A surface that mixes charged and nonpolar groups sets a binder a difficult chemical problem: it has to cover the greasy parts without burying a charge that has no partner. The site considered here, on the sensory transduction protein RegX3 from Actinomycetes, is of this kind, with lysines and arginines lying close to valine, alanine and tryptophan. The binder is a helical miniprotein of 64 residues.

Target sequence: MRILLVEDDDRVVAALTAALQRMNPQVTRARTGAEAWELYQEADLILLDMGLPDKDGFALCRQIRAQSDVPIIAVTARREESSVVSALRAGVDDYVTKPYRLAELMARIDAVMRRFGRQPVEPTSQVGDLLVDRGARQAYVAGQAVPLARKEFDLLSMLMQADGDLLTREALMEAIWETCWVGASRTLDVHVATLRSKLGRPGLIETVRGVGYRIATDTAGVQD

Starting binder: GALEEAKREFYELADRLRGMEKREAVKELDEFIDDFEASDDFTEAERQEMYELFANLSDELYDR

Backbone model:
């Protein structure tokens, strides 16, 4: 796996390279945003420190995303909602705030690479007797059509495509409601509640409190 | 009952929100939902009925 590590601190590079060994990586280091721009096409994953010496890290992410779907994990010192929203709008696949533990970063890499490896758009998804047909924009439970509103279908489809990976509140709000402001918005929560009720599969959609939602993958959920 | 009162209050709110700027209207809807959820007066079925009303108005506001 080819990893582009965009980081100007040699000690951080050494620590990350050592931690990444279990993935049998080819690590290429860029010290600047300009070097990263020259190298991104050769990467299967980009780890991007947002504190670049030469350019705005968000602008670099937008440039790369305009040309490529390569997974990007942002590393940032900023915890403010505006910085998280800016990263998500720039098209990063996940973010980590400093200070971070290496174990946390490695877990996020694993999650992103699982999601990326599954990202051909599937015409259908199925969990138990729930079938989502994206071409028809229709959900079925036990073979019976379940009418969903447009945003309800988009929410279910996105959760099913993630196949048990966590989708953050920020990612869901941006993708479905096209908003960068996610504060205490209740829109997502009430749509999840409505979707749960219409599907009649209690436990299919898991709440990760304060973070987001996912489809339950522990298959005791094929019940009733 | 409590459900009919909540619906009346909701429809009065919805009429006001349609005349408001989008972000302000969404914020007021969120506050109404928070107040609704703090109440113990509703059965699960009544809550689901209200959640569908909330989702529909929210989509209307976001689609403006």
């Amino acid at each position: 796996m080819r990893i582009l590590l965009v980081e100007d601190d040699d000690r951080v590079v050494a620590a990350l390279t050592a931690a990444l060994q279990r993935m049998n990586p080819q690590v290429t280091r860029a010290r600047t945003g300009a070097e990263a721009w020259e190298l991104y096409q050769e990467a299967d994953l980009i780890l991007l420190d947002m504190g670049l010496p030469d350019k705005d890290g968000f602008a670099l992410c937008r440039q790369i995303r305009a040309q490529s779907d390569v997974p990007i994990i942002a590393v940032t010192a900023r915890r403010e909602e505006s910085s998280v929203v800016s990263a998500l709008r720039a098209g990063v696949d996940d973010y980590v705030t400093k200070p971070y533990r290496l174990a946390e970063l490695m877990a996020r890499i694993d999650a992103v690479m699982r999601r990326f490896g599954r990202q051909p758009v599937e015409p259908t998804s199925q969990v138990g007797d729930l079938l989502v047909d994206r071409g028809a924009r229709q959900a079925y439970v036990a073979g019976q059509a379940v009418p969903l509103a447009r945003k309800e279908f988009d929410l279910l489809s996105m959760l099913m495509q993630a196949d048990g990976d966590l989708l953050t509140r920020e990612a869901l709000m941006e993708a479905i409601w096209e908003t960068c402001w996610v504060g205490a918005s209740r829109t997502l929560d009430v749509h999840v509640a409505t979707l749960r009720s219409k599907l009649g599969r209690p436990g299919l959609i898991e709440t990760v409190r304060g973070v987001g939602y996912r489809i339950a993958t522990d298959t005791a959920g094929v019940q009733d | 009952g409590a459900l009919e009162e909540a619906k009346r209050e909701f429809y009065e709110l919805a009429d006001r929100l349609r005349g408001m700027e989008k972000r302000e209207a969404v914020k007021e809807l969120d506050e109404f939902i928070d107040d609704f959820e703090a109440s113990d007066d509703f059965t699960e079925a009544e809550r689901q009925e209200m959640y569908e009303l909330f989702a529909n108005l929210s989509d209307e506001l976001y689609d403006r």

All structures and all gains or losses in binding are computed, and none has been checked by experiment. Each candidate carries one or more swaps and is compared with the baseline, the best design up to that point. Residues numbered up to 64 belong to the binder, and all higher numbers to the target.

At the start, the binder's second helix lies against target R186 and V190, while its third runs from S197 and K198, past H191, to W177 and R150.

The first candidate, A55L, is predicted to be strongly deleterious. Alanine 55, on the third helix, rests against the target's H191, and with leucine there the model finds no reliable way to dock the binder. Leucine may be too long for the space between the helices.

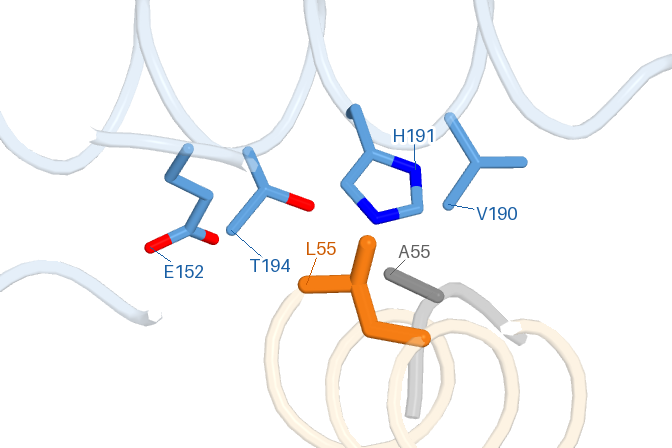
The A55L swap near target E152, V190, H191 and T194, with the old side chain in gray, the new one in orange and target residues in blue. Only one of the repeated predictions is pictured each time, with dashes for its possible hydrogen bonds; only those that persist from model to model count as bonds in the text.

D30Q, E52K and D59Q together come out behind in the prediction. In the baseline, D30 hydrogen-bonds to the backbone of R186, E52 forms a salt bridge with K198, and D59 hydrogen-bonds to W177 and H191. The altered binder docks elsewhere, with Q30 bonded to the backbone of L88, Q59 against V84 and K52 just grazing E81. Removing these acids plausibly weakens the attraction to a basic site, though their separate roles cannot be told apart.

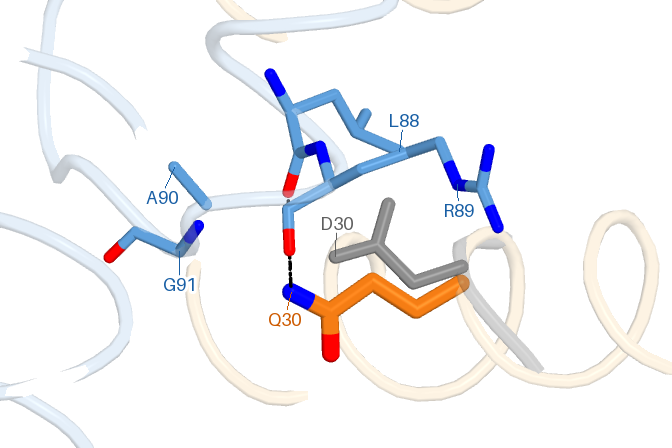
D30Q, with the old binder laid onto the new pose, near target L88, R89, A90 and G91.

For D34S, the predicted effect is neutral. Serine gives up the aspartate's salt bridge with R186 and hardly reaches the arginine, and the hydrogen bond from Y62 to S185 also disappears. The bridge seems dispensable here, perhaps because the binder's E37 also pairs with R186.

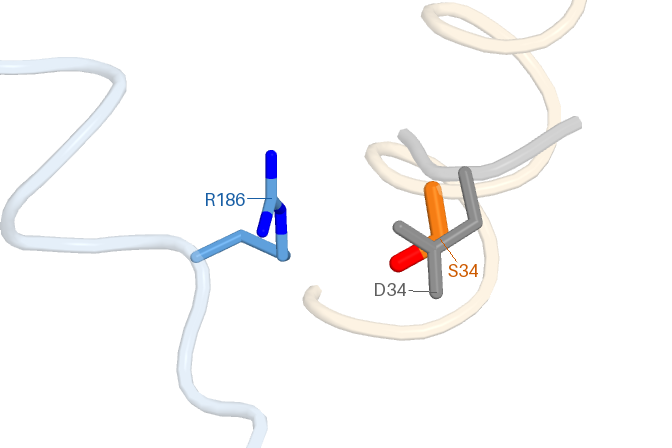
D34S beside target R186.

A candidate combining D34Q, D59F and Y62S falls far behind in the prediction. No dependable complex emerges. The swaps remove the charge facing R186, the acid bonded to W177 and H191, and a tyrosine ring lying against M173, W177, T179 and T187. Since serine is tolerated at 34, suspicion falls more on the other two positions.

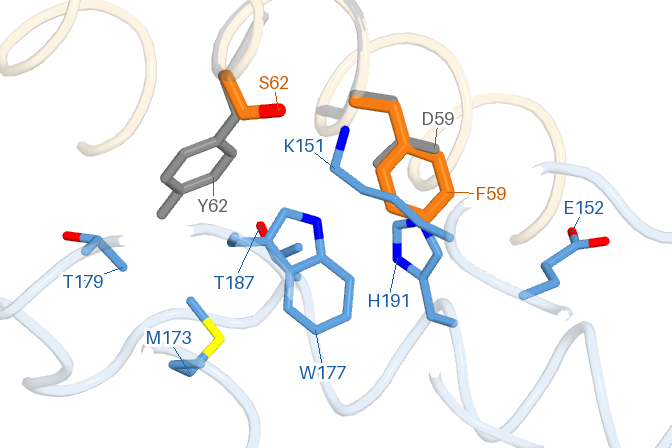
Y62S and D59F, laid onto the baseline pose, near target K151, M173, W177, T187 and H191.

I33K is predicted to be severely deleterious. Isoleucine 33, on the second helix, sits against V190 and the side chain of R186, whereas the lysine variant has no well-defined binding position. A positive charge between a valine and an arginine would probably pay both for shedding water and for repulsion.

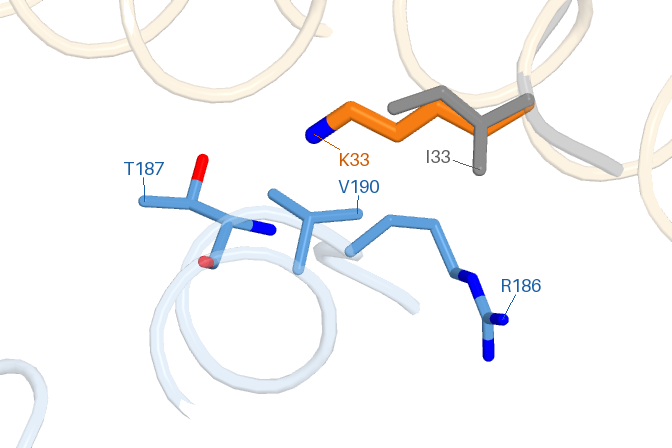
I33K, laid onto the baseline pose, with target R186, T187 and V190.

With Y62E, the predicted effect is large and negative. Near the end of the third helix, tyrosine covers M173, W177, T179 and T187 and hydrogen-bonds to S185. Glutamate leaves the model without a credible pose. Although the site has many basic residues, this part of it appears to need a broad ring more than an acid.

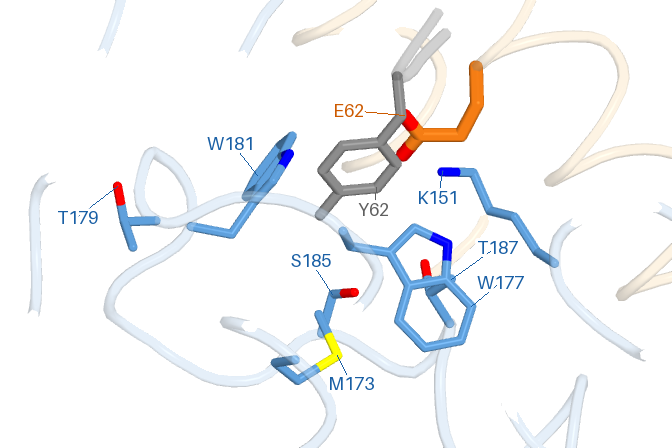
Y62E among target K151, M173, W177, T179, S185 and T187.

The I33Q candidate comes out behind in the prediction. Glutamine still lies along R186 but no longer covers V190, and the salt bridge between E37 and R186 is lost. Lysine and glutamine together suggest that polarity at 33 is costly, and a positive charge more so.

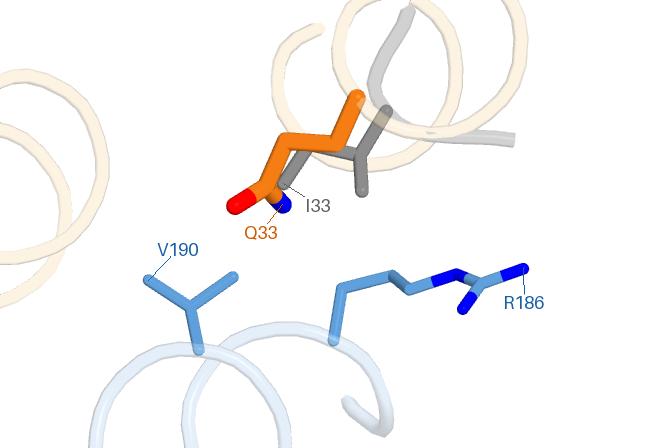
I33Q with target R186 and V190.

Q48M is predicted to be strongly beneficial. Glutamine 48, early in the third helix, contacts only S197, while methionine keeps that contact and also reaches A193. A flexible nonpolar chain of similar length can cover the alanine's methyl group without an amide to desolvate, which may explain the gain. M48 enters the baseline.

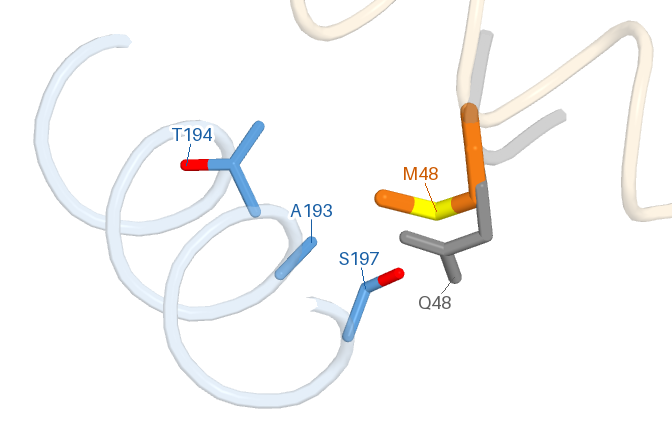
Q48M beside target A193, T194 and S197.

When R23M, E37Q and Y62M are made together, the predicted effect is strongly negative. M23 lies on W181 as the arginine did, but Q37 loses the bridge to R186, and M62 trades the tyrosine's contacts around W177 for W181. V26 also meets W181, while Y51 comes away from V190. Loss of the ring would agree with Y62E, but this candidate does not isolate it.

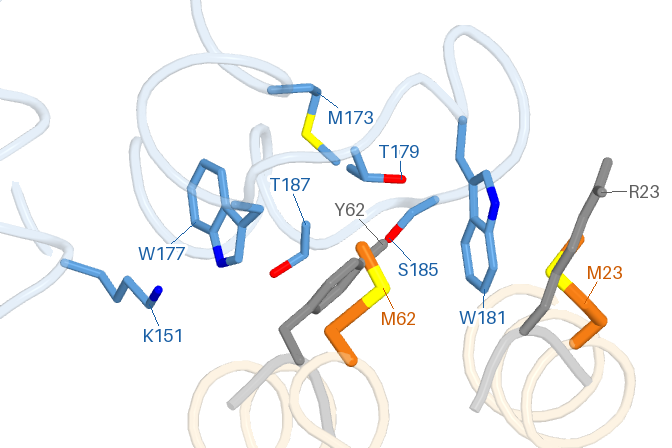
Y62M and R23M near target M173, W177, T179, W181 and T187.

The combination of D30Y, I33V, A55R and Y62K is predicted to be highly deleterious. It yields no trustworthy docked structure. The acid bonded to the R186 backbone becomes a bulky ring, the side chain over V190 shrinks, and positive charges replace the residues facing H191 and W177. Any of these could contribute, so little is learned about a mild swap such as I33V.

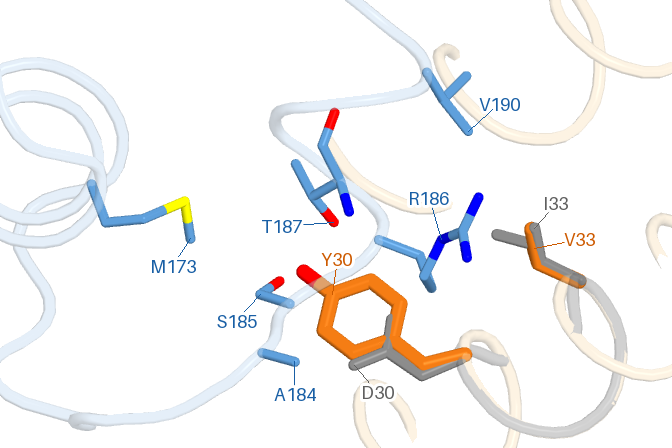
D30Y and I33V, laid onto the baseline pose, near target A184, S185, R186, T187 and V190.

D34E, E37D, A55V and S58D jointly come out ahead in the prediction. E34 preserves the salt bridge with R186, whereas the shorter D37 loses steady contact with the target. V55 extends the alanine's contact with H191 to E152 and T194. Serine 58 had only a hydrogen bond to T187, but aspartate pairs with K151, hydrogen-bonds to W177 and nestles against T187 and H191.

The binder shifts as well: D30 gains hydrogen bonds to T187, while R23 leaves W181, M48 leaves S197 and D59 leaves K151. The new charge pair and the fuller packing at 55 are plausible sources of the gain, though neither is tested alone. Valine may fit where leucine did not because it is shorter, or because the pose has moved. All four swaps are carried forward.

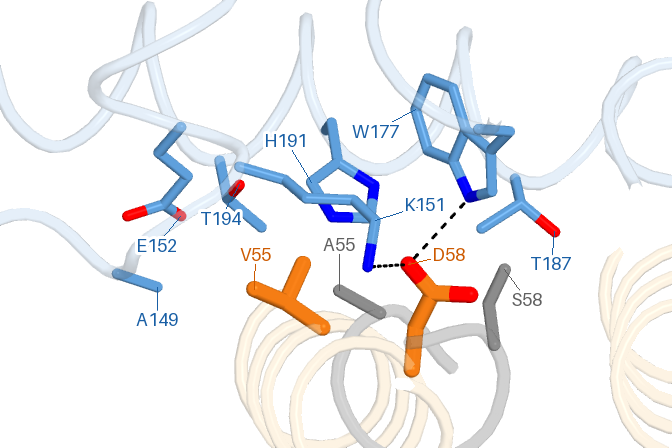
S58D and A55V with target K151, E152, W177, T187, H191 and T194.

M48S lands far behind in the prediction. Methionine in the current baseline covers A193 and T194, and serine merely brushes S197. Both the short serine and the longer glutamine compare poorly with methionine, suggesting that this position needs reach combined with nonpolar character.

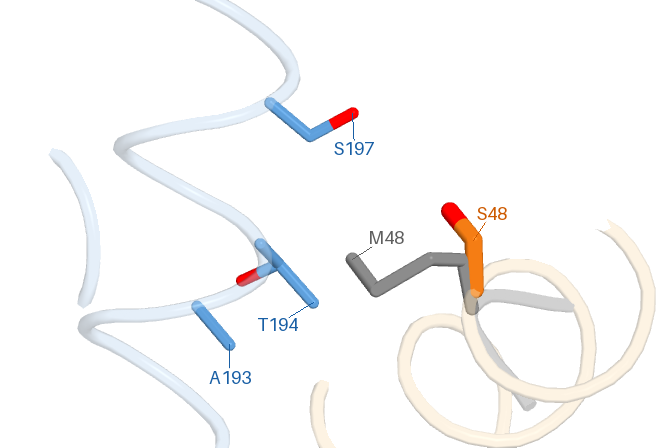
M48S near target A193, T194 and S197.

For E52I, the prediction shows a large negative effect. Glutamate 52 bridges to K198, although it also sits near the like charge of the target's E152. Isoleucine makes no lasting contact, and Y51 loses its hold on T194. The bridge seems to be worth more than relief from the repulsion, consistent with the earlier candidate containing E52K.

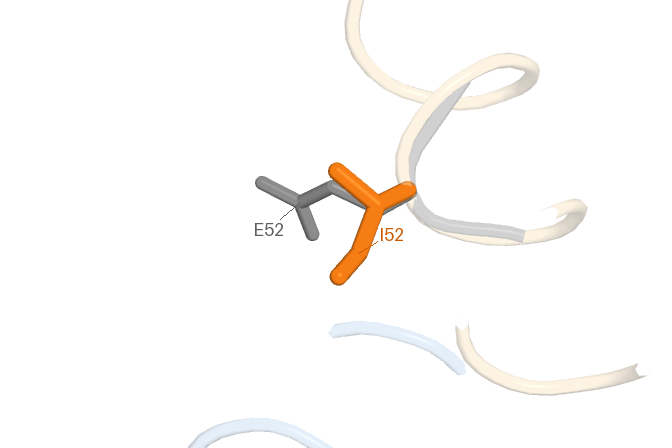
E52I, with the old binder laid onto the new pose and no target residue close enough to be drawn.

R23H, Y51F and D58L are together predicted to be deleterious. Position 23 goes from a faint contact with C180 to none, and F51 keeps V190 and A193 but loses T194. L58 still touches T187 and H191, yet cannot pair with K151 or hydrogen-bond to W177. D30 also loses its bonds to T187. New packing by M48, V55 and D59 apparently fails to compensate. The result fits a preference for an acid at 58, without proving it.

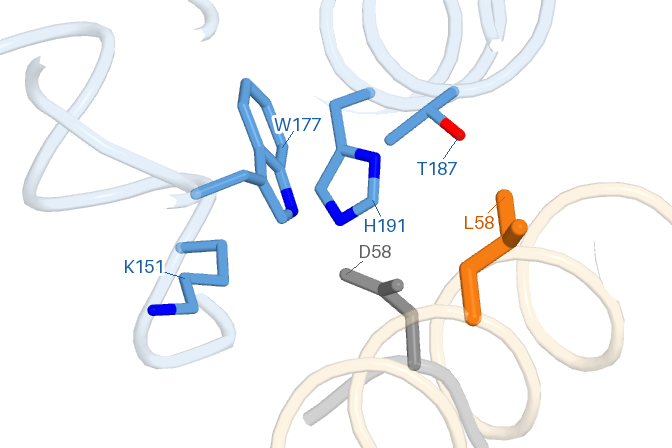
D58L with target K151, W177, T187 and H191.

On the current baseline, I33K again comes out far behind in the prediction. Isoleucine now contacts T187 as well as R186 and V190, and lysine once more leaves the docking unresolved. The intolerance thus persists after the shift in pose.

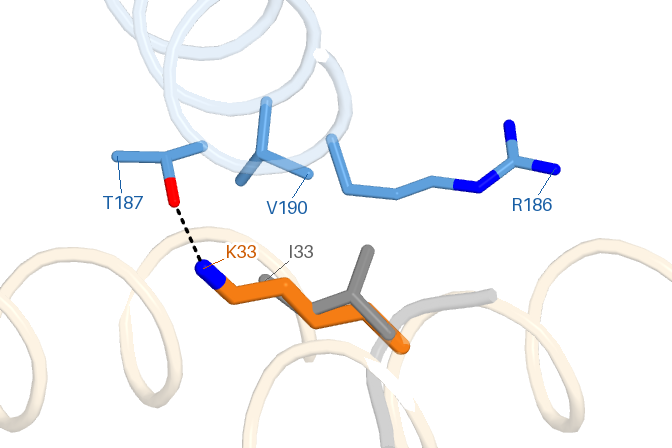
I33K beside target R186, T187 and V190.

The predicted effect of Y51W, F54L and D63E is strongly negative. Y51 lies across V190, A193 and T194, F54 presses on V190, and D63 pairs with R150, but the variant has no convincing bound arrangement. Each swap keeps the chemical class while changing size or shape. Enlarging one ring and removing its neighbor may spoil the fit around V190, though the cause is not isolated.

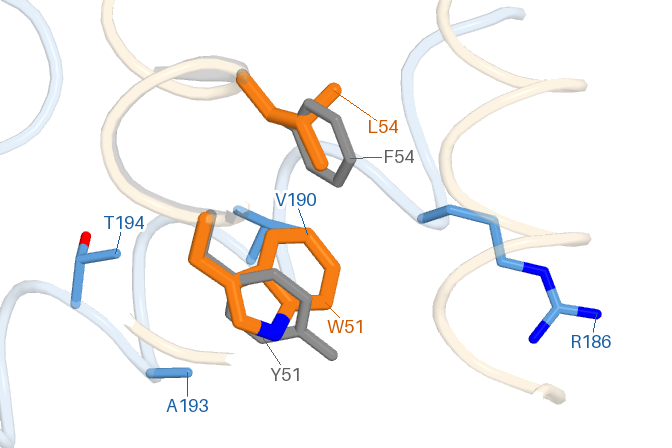
Y51W and F54L, laid onto the baseline pose, with target R186, V190, A193 and T194.

E4A, V26Y and K27L are predicted to be beneficial as a group. Position 4, on the first helix, has no steady target contact before or after, so the interface does not explain any effect it has. Y26 keeps the valine's contact with C180 and extends to W177, and L27 settles against G183, which lysine scarcely reached. Elsewhere, D58 gains a hydrogen bond to T187 as D30 loses its own, Y62 meets R150 and bonds to E178, and V55 leaves E152. Better nonpolar coverage of the target's loop is a reasonable explanation. All three swaps join the baseline.

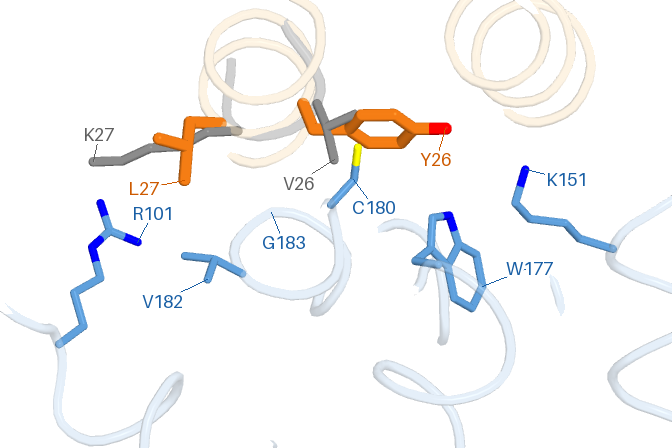
V26Y and K27L, with the old binder laid onto the new pose, near target W177, C180, V182 and G183.

D63Q is predicted to be neutral. Glutamine gives up the salt bridge with R150 and only skims it, while Y62 loses contact with R150 and M48 with T194. A charge pair at the tip of a helix is probably well solvated and worth little. The baseline keeps D63.

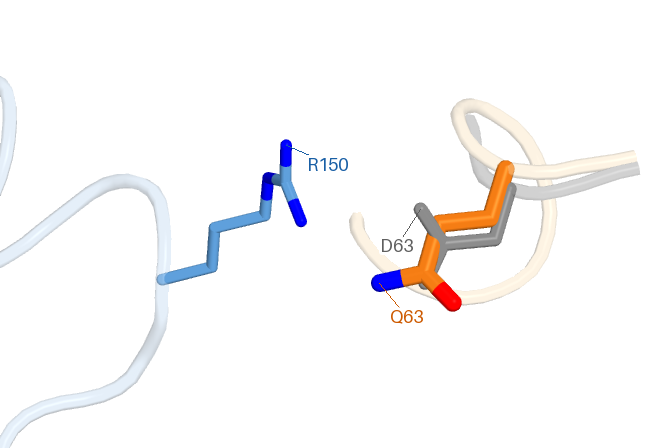
D63Q beside target R150.

The best design overall carries E4A, V26Y, K27L, D34E, E37D, Q48M, A55V and S58D. It comes out far ahead of the starting binder in the prediction, and its interface is modelled with confidence.

Final binder: GALAEAKREFYELADRLRGMEKREAYLELDEFIEDFDASDDFTEAERMEMYELFVNLDDELYDR

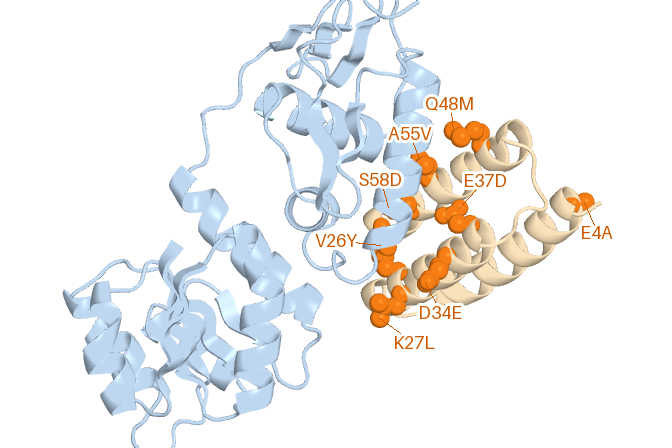
The whole final complex, with the target in pale blue, the binder in pale orange and side chains that differ from the start as orange spheres.

For this target, the predictions favor a nonpolar strip along the helix bearing V190, A193 and T194. The clearest evidence is for isoleucine at binder position 33 and a long nonpolar chain such as methionine at 48. Y51, F54 and a compact residue at 55 complete the strip. Toward W177 and the adjoining loop, the predictions favor tyrosine at 62 and, on the evidence of grouped swaps, tyrosine at 26 and leucine at 27.

Around this packing, they favor acids with specific partners: E52 against K198 and, less directly supported, D58 between K151 and W177 and D30 at the backbone of S185 and R186. The salt bridges from 34 and 63 appear optional, at least in the designs where each was removed. The changes to avoid are a polar or positive residue at 33, a short polar one at 48, leucine at 55, loss of the acid at 52, and an acid in place of the ring at 62.